# Reading a Helical Minibinder Interface on a Bacterial Heme Oxygenase, One Mutation at a Time

The target was the biliverdin-producing heme oxygenase from Stenotrophomonas, an enzyme that opens the heme ring to make biliverdin. The binder was a 66-residue minibinder with two helices at the interface and a loop between them. Structures and effects alike were computed, not measured by experiment, so whether any of these designs really binds is unknown.

Target sequence: MPGLSRAQRLKAGTDHAHRRLDQRILDLDIFRSRAAYASFLRVQHRLHADAHGLYACPALVQLLPSIQGRQRLSRVACDLADLDAHLPDPAPCAPDIGTPAHGLGWLYVMEGSALGGAVLLKLASQLGLHADFGARHLAPAPEGVAAAWRRFVAELDAIILDPQQEAAALQGAEAAFARVAHHLDAELG

Starting design: SLEEILKQLLKDMLEWIFKQQDKLQDIKINPESAEKIANEVDGQIQDKLKKLEAVRQAIKEAKEAQ

A model of the two together, with the target as the first chain:
Amino acid sequence: MPGLSRAQRLKAGTDHAHRRLDQRILDLDIFRSRAAYASFLRVQHRLHADAHGLYACPALVQLLPSIQGRQRLSRVACDLADLDAHLPDPAPCAPDIGTPAHGLGWLYVMEGSALGGAVLLKLASQLGLHADFGARHLAPAPEGVAAAWRRFVAELDAIILDPQQEAAALQGAEAAFARVAHHLDAELG
Amino acid sequence: SLEEILKQLLKDMLEWIFKQQDKLQDIKINPESAEKIANEVDGQIQDKLKKLEAVRQAIKEAKEAQ
């Protein structure tokens, strides 16, 4: 199929939502205080709780071997504990990820955040936080954030999907971005 | 203001990151070229993060001198 890869189509279909989210997070100035950052961590905790089961789903792990060991929910909880901050209440109406194809879209968003996470990790240092305290969930993959992303994309693009499954993957990526926005609204207004 | 300059730097960095994410998704690059490009981007990320820290430190020092 000449033209765009699956990862490129997912990017094209979610580009506006991604840019809006990045701008919104920048405007929140989450590193202005440890309290502001703790609120952001509670958003992250809810989001990673939503996606947690995907990293253990046998069908998804088989399709995307690189996701093994990449769930970050426990690291976000450790980051909140480092700040002596409370965990969030469980979010209502956990997303229905339904099919493996929809889950691929979610994982595209979750794994794609790592490059931006490198910037956030550097900014966390202004609060005395780093990869071993307060910002563990932002720690880069050992091989590098770009190398890890490229490996994930190569695995994602190699999966054989029919057109209905391609549509489900896009819907999953859209749902993931919408869910982040939902959590930001609930925690930060 | 110094805060506005830093915010604009962060916007520019995020936009650059977004473009690199797109470049890394190009399936037409053979596996050897893709690995080389990914390693290059990882190096460029580290260079930009060092530059960000230098700018942030300079702003901090300027504020302390006031």

In the starting model, binder helix 1 lay against two parts of the target. Its F18 covered target K11, D15, H18 and R19, while Q21, L24 and Q25 reached toward target G112, W149 and their neighbors. In the loop, I27 touched target S5 and D157. On helix 2, A34, A38, V41 and D42 followed the target stretch from G144 to R150, and L49, L52 and R56 met the region around target K122.

Each variant below was built on the template, meaning the best design so far, and was compared with it. The starting design was the first template.

## A to K at position 38

This mutation was expected to reduce affinity sharply, so the template stayed as it was. A38, on helix 2, had rested its small side chain against target A147. With lysine there, the model found no trustworthy placement for the binder. The likely reason is that a long, charged side chain suited this small, nonpolar contact poorly.

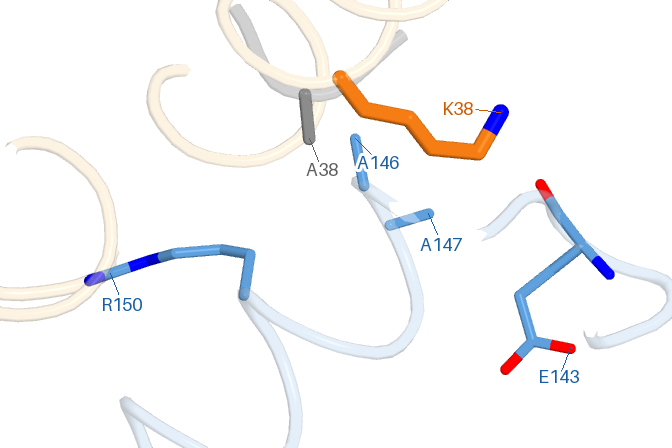
A to K at position 38, laid onto the earlier pose near target A146, A147 and R150, with the old side chain in gray, the new one in orange and the target in blue. The close-ups each come from a single predicted structure, whose polar contacts are dashed; only those that persist from model to model count as bonds in the text.

## I to E at position 27, with L to K at position 52

The double variant was a far poorer predicted binder, and the template was kept. I27 in the loop had touched target S5 and D157, and L52 on helix 2 had packed against target K122. Neither replacement could be placed reliably. Both mutations put a charge where a nonpolar side chain had been, and each new charge matched that of a nearby target residue, D157 or K122. Repulsion may have contributed, but the pair was not separated.

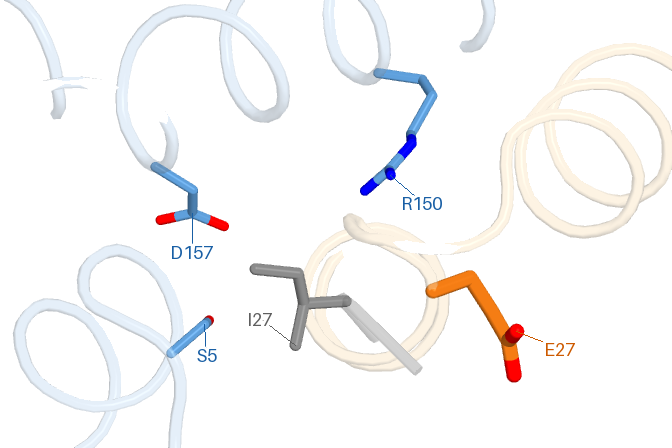
I to E at position 27, laid onto the earlier pose beside target S5, R150 and D157.

## K to L at position 28

The modelled interface deteriorated badly, and this variant was not carried forward. K28, in the loop, had made only marginal contact with target G3, and the leucine variant had no dependable pose. So slight a contact does not explain so large a loss.

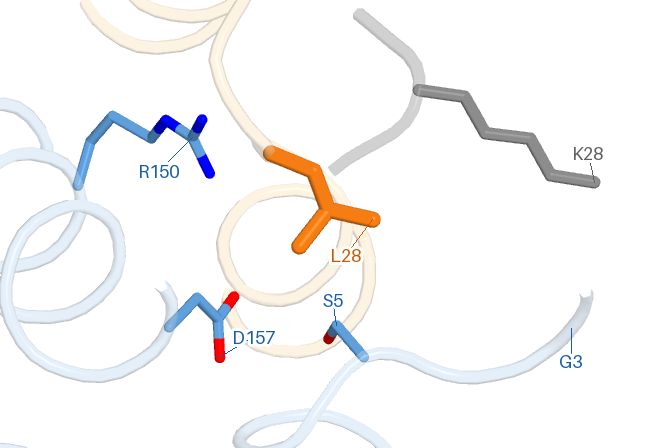
K to L at position 28, laid onto the earlier pose near target G3, S5, R150 and D157.

## F to H at position 18, with D to V at position 42

Together these mutations scored far below the template, which remained in place. F18 had spread over target K11, D15, H18 and R19 from helix 1. On helix 2, the D42 side chain had hydrogen-bonded to the backbone of target V145, A146 and A147. The variant gave no convincing pose. Valine cannot make side-chain hydrogen bonds, which is a plausible source of trouble, though the histidine may have contributed too.

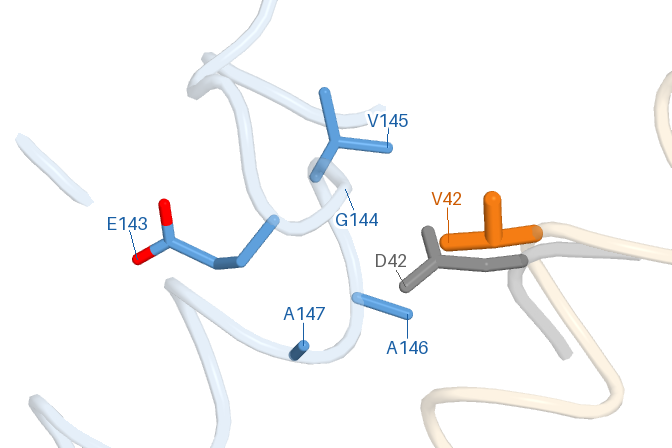
D to V at position 42, laid onto the earlier pose beside target G144, V145, A146 and A147.

## Q to W at position 25

Affinity was expected to fall steeply with this mutation, and the template did not change. Near the end of helix 1, Q25 had hydrogen-bonded through its side chain to target Y108 and to the backbone of target A7. Tryptophan touched more of the target, including Q8, K11, W149 and V153, but neither hydrogen bond remained. Greater bulk and surface probably did not make up for the lost polar contacts.

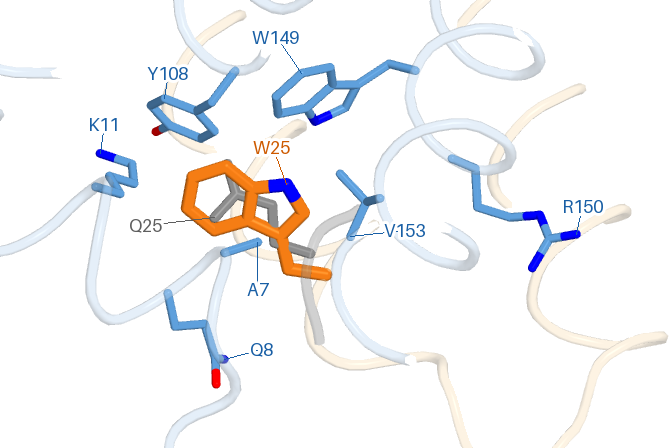
Q to W at position 25 among target A7, Q8, K11, Y108, W149 and V153.

## L to A at position 24

This variant was a much poorer predicted binder than the template, which was retained. L24 had packed against target A146 and W149 from helix 1, while its backbone hydrogen-bonded to target R150. The alanine version could not be placed with confidence. Alanine is much smaller than leucine, so lost nonpolar contact with target W149 and A146 is the likely cause.

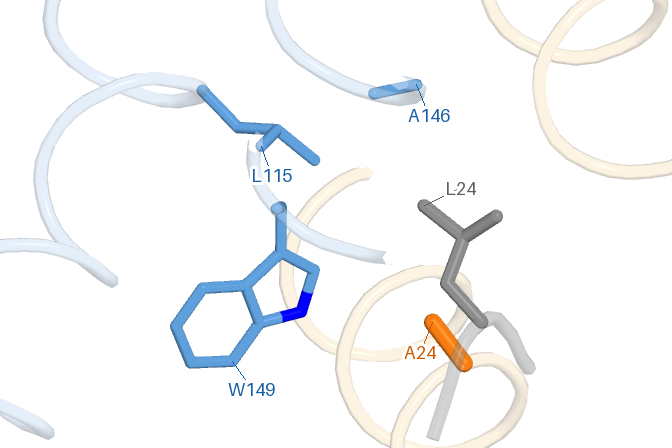
L to A at position 24, laid onto the earlier pose near target L115, A146 and W149.

## D to I at position 42

Again the modelled interface worsened greatly, and the template held. This time position 42 was changed alone. The aspartate's side-chain hydrogen bonds to the backbone of target V145, A146 and A147 had no possible equivalent in isoleucine, and no reliable pose emerged. The loss of those polar contacts is the simplest inference, and it also fits the earlier valine variant.

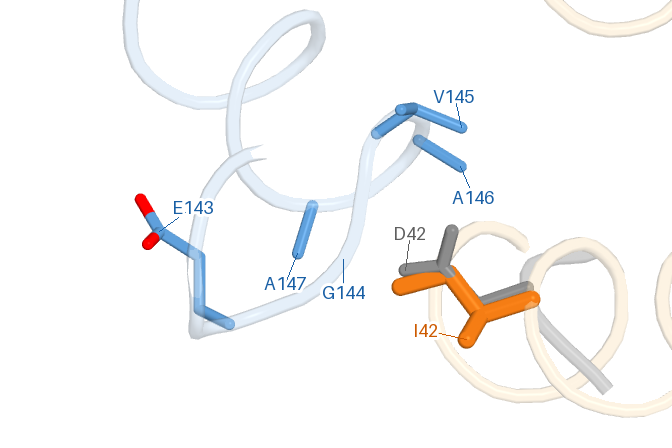
D to I at position 42, laid onto the earlier pose beside target G144, V145, A146 and A147.

## I to V at position 17, with D to N at position 26

Predicted affinity was essentially unchanged, so the template was not replaced. On helix 1, valine kept the contact that I17 had made with target L115. At position 26, asparagine gained a hydrogen bond and closer packing with target Q8, where aspartate had made only a glancing contact. Binder M13 also came to touch target V119. These additions brought no predicted benefit, and the contacts do not show why.

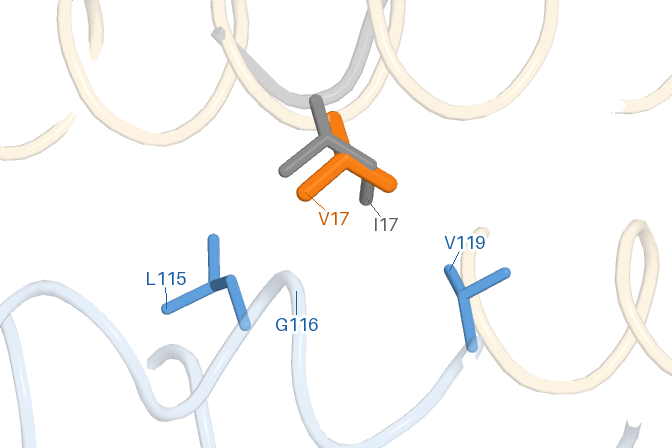
I to V at position 17 near target L115, G116 and V119.

## Q to N at position 25

This mutation was expected to enhance affinity greatly, and the variant became the new template. Asparagine kept the side-chain hydrogen bonds to target Y108 and to the backbone of target A7, and added one to target W149. Its backbone also hydrogen-bonded to target S5. Nearby, binder Q21 gave up its bond to the backbone of target G112 but packed against target K11 and L115, and I27 reached target A154. A shorter side chain with the same amide group probably fitted this polar pocket better than glutamine, and far better than the bulky tryptophan.

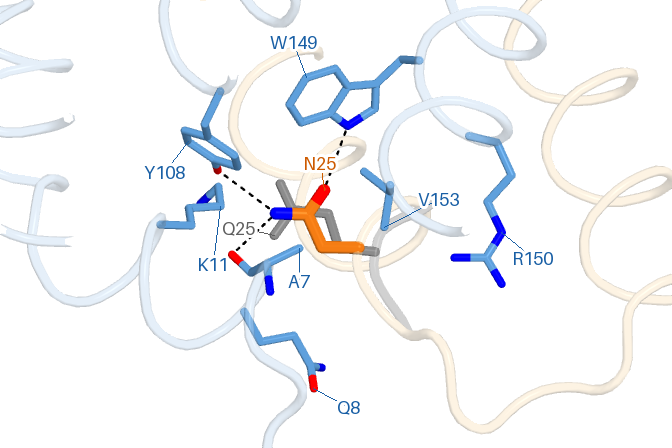
Q to N at position 25 among target A7, Q8, Y108 and W149.

## M to D at position 13, with N to K at position 39

Measured against the N25 template, this pair scored below it, a plain loss, and was set aside. M13 on helix 1 had only grazed target V119, and aspartate packed against the same residue. N39 on helix 2 had no lasting target contact, nor did its lysine replacement. Binder E15 gained a salt bridge with target R19, which did not rescue the variant. Placing a charge against nonpolar V119 may have been costly, but the pair leaves this unproven.

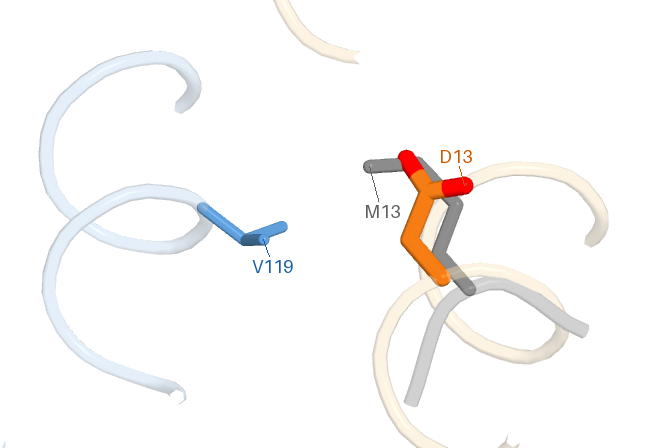
M to D at position 13 beside target V119.

## F to Q at position 18, with R to M at position 56

The double variant was a better predicted binder, a plain gain, and both mutations entered the template. On helix 1, F18 had covered target K11, D15, H18 and R19. Glutamine made a narrower contact, packing against target H18 and hydrogen-bonding to it. On helix 2, R56 had packed only on target Q126, whereas methionine also touched target K122 and L123. Several contacts elsewhere were lost, including K11 with target L26. An uncharged side chain beside positively charged K122 may have helped, but the gain cannot be assigned to either mutation.

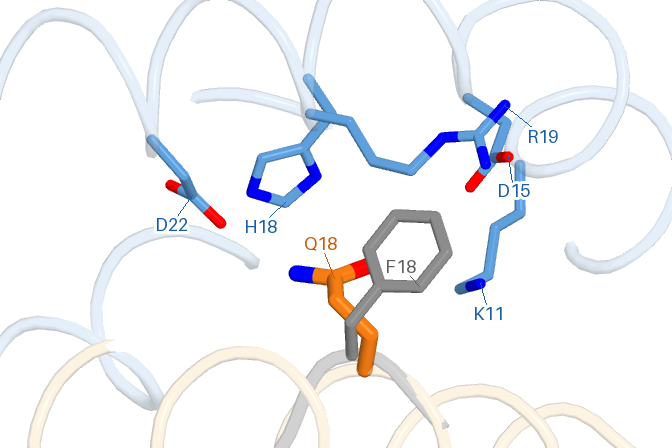
F to Q at position 18 near target K11, D15, H18, R19 and D22.

## Q to L at position 21, with A to K at position 38

Against the updated template, this variant was expected to bind far more weakly, and it was dropped. Q21 had packed against target K11, L115 and W149, and A38 against target A147. Neither new side chain had a dependable position. The lysine had already coincided with a large loss by itself, so this result says little about leucine at position 21.

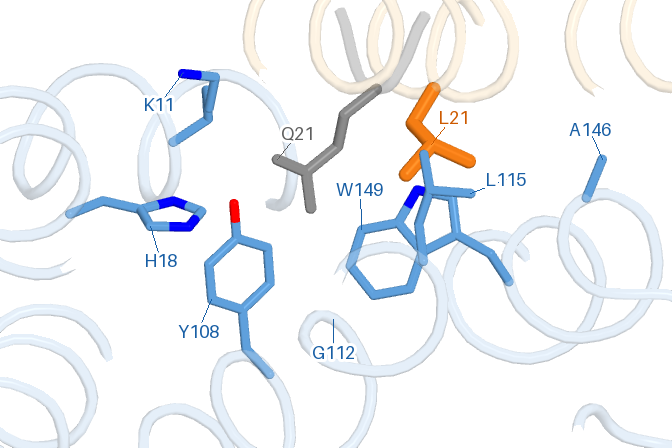
Q to L at position 21 near target K11, L115 and W149.

## A to K at position 38, on the new template

Alone on the new template, this mutation again made the modelled interface far worse, and the template stood. A38 had still been resting on target A147, and the lysine variant again lacked a trustworthy pose. The mutations at positions 18, 25 and 56 had not made the site tolerant of a long, charged side chain.

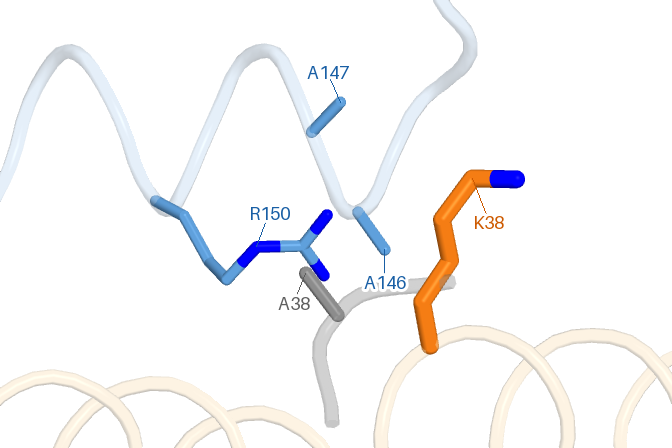
A to K at position 38 on the updated template, near target A146, A147 and R150.

## E to Q at position 15, with A to K at position 38

This pair, too, ranked as a far poorer predicted binder, leaving the template unchanged. E15 on helix 1 had no steady target contact in this template, and A38 still sat against target A147. No reliable pose was found. The lysine is enough to account for the drop, so the effect of glutamine at position 15 remains unknown.

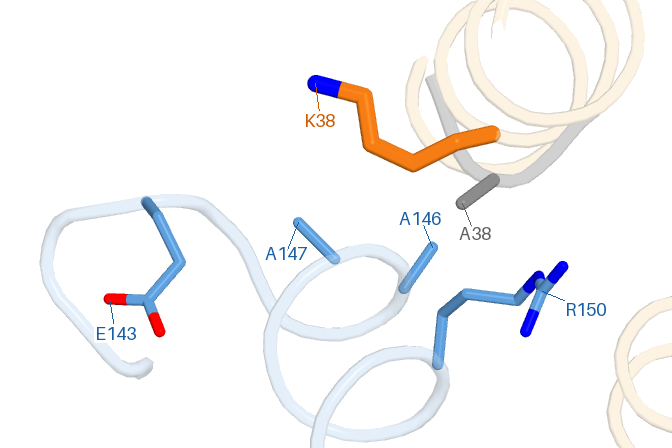
A to K at position 38, from the variant that also carried E to Q at position 15, near target E143, A146, A147 and R150.

## A to K at position 38, with N to D at position 39

A large loss in affinity was predicted once more, and the template was kept. Here the lysine could be placed: it packed against target A146, A147 and R150. Binder N25, however, lost its backbone bond to target S5 and its side-chain bond to the backbone of target A7. Crowding of the small alanine site, with lysine's positive charge close to that of R150, is a reasonable explanation.

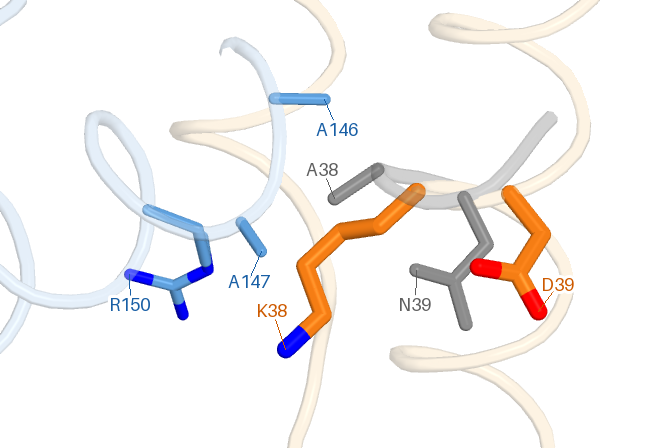
A to K at position 38 and N to D at position 39 beside target A146, A147 and R150.

## K to L at position 28, with N to D at position 39

This combination scored level with the template, which was therefore retained. Neither K28 nor its leucine replacement had a steady target contact, and N39 gave up only a faint touch on target A147. Binder N25 lost its backbone bond to target S5. Leucine at position 28 had coincided with a large loss on the starting design, and the contacts do not explain the difference.

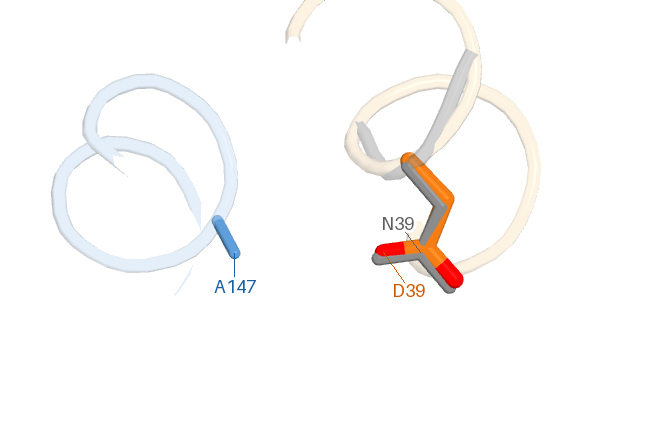
N to D at position 39 near target A147.

## L to F at position 2

Predicted affinity did not shift appreciably, and the template remained the same. Position 2, near the start of helix 1, had no steady target contact with either side chain. Binder K7 gained a salt bridge with target D27, and both K7 and K11 packed against target L26, yet these contacts brought no predicted advantage.

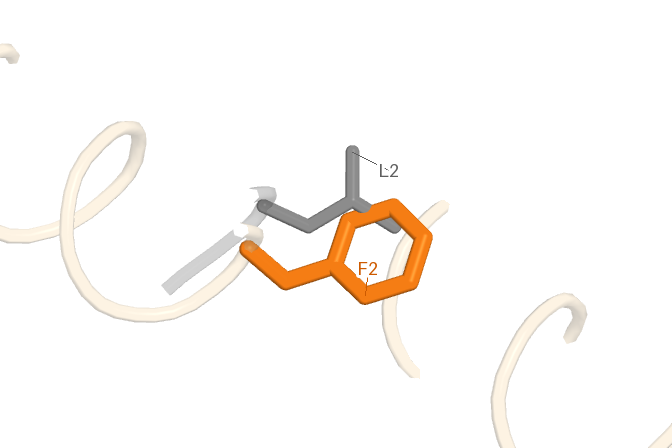
L to F at position 2, where no target residue was close enough to be drawn.

## The best design

The best design overall carried N25, Q18 and M56, and was expected to bind far better than the starting design.

Final design: SLEEILKQLLKDMLEWIQKQQDKLNDIKINPESAEKIANEVDGQIQDKLKKLEAVMQAIKEAKEAQ

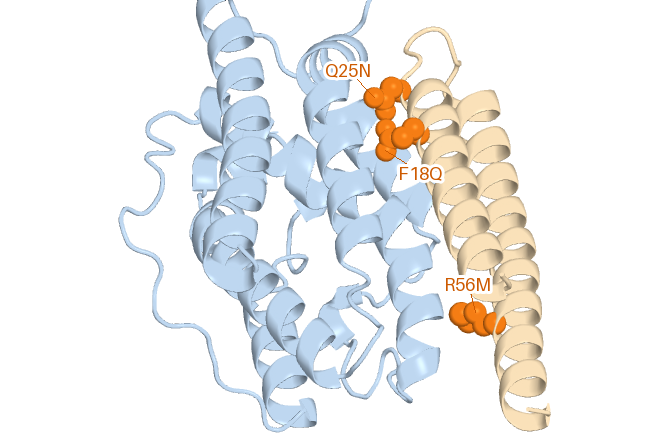
The whole final complex, with the target in pale blue, the binder in pale orange and the changed side chains as orange spheres.

## What this target wants from a binder

The predictions favored a compact polar residue at binder position 25, facing target A7, Y108 and W149. Asparagine did better than glutamine, and tryptophan did much worse. Nearby, position 24 needed nonpolar bulk against target A146 and W149, since alanine was strongly disfavored.

On helix 2, position 42 called for a side chain able to hydrogen-bond to the backbone of target V145, A146 and A147. Aspartate did this, while valine and isoleucine coincided with large losses. Position 38 needed to stay small against target A147, as lysine fared badly every time, alone or in company.

Other lessons are less certain. Glutamine at position 18 and methionine at position 56 were favored as a pair, facing target H18 and the K122 to Q126 stretch respectively. Charges at positions 27 and 52 were best avoided, though they were tested only together. Valine at position 17 appeared tolerable against target L115, and position 2 had little influence. Position 28 gave conflicting results. Across the interface, extra contact alone did not predict improvement; the predictions favored side chains whose size and polarity suited the target surface they met.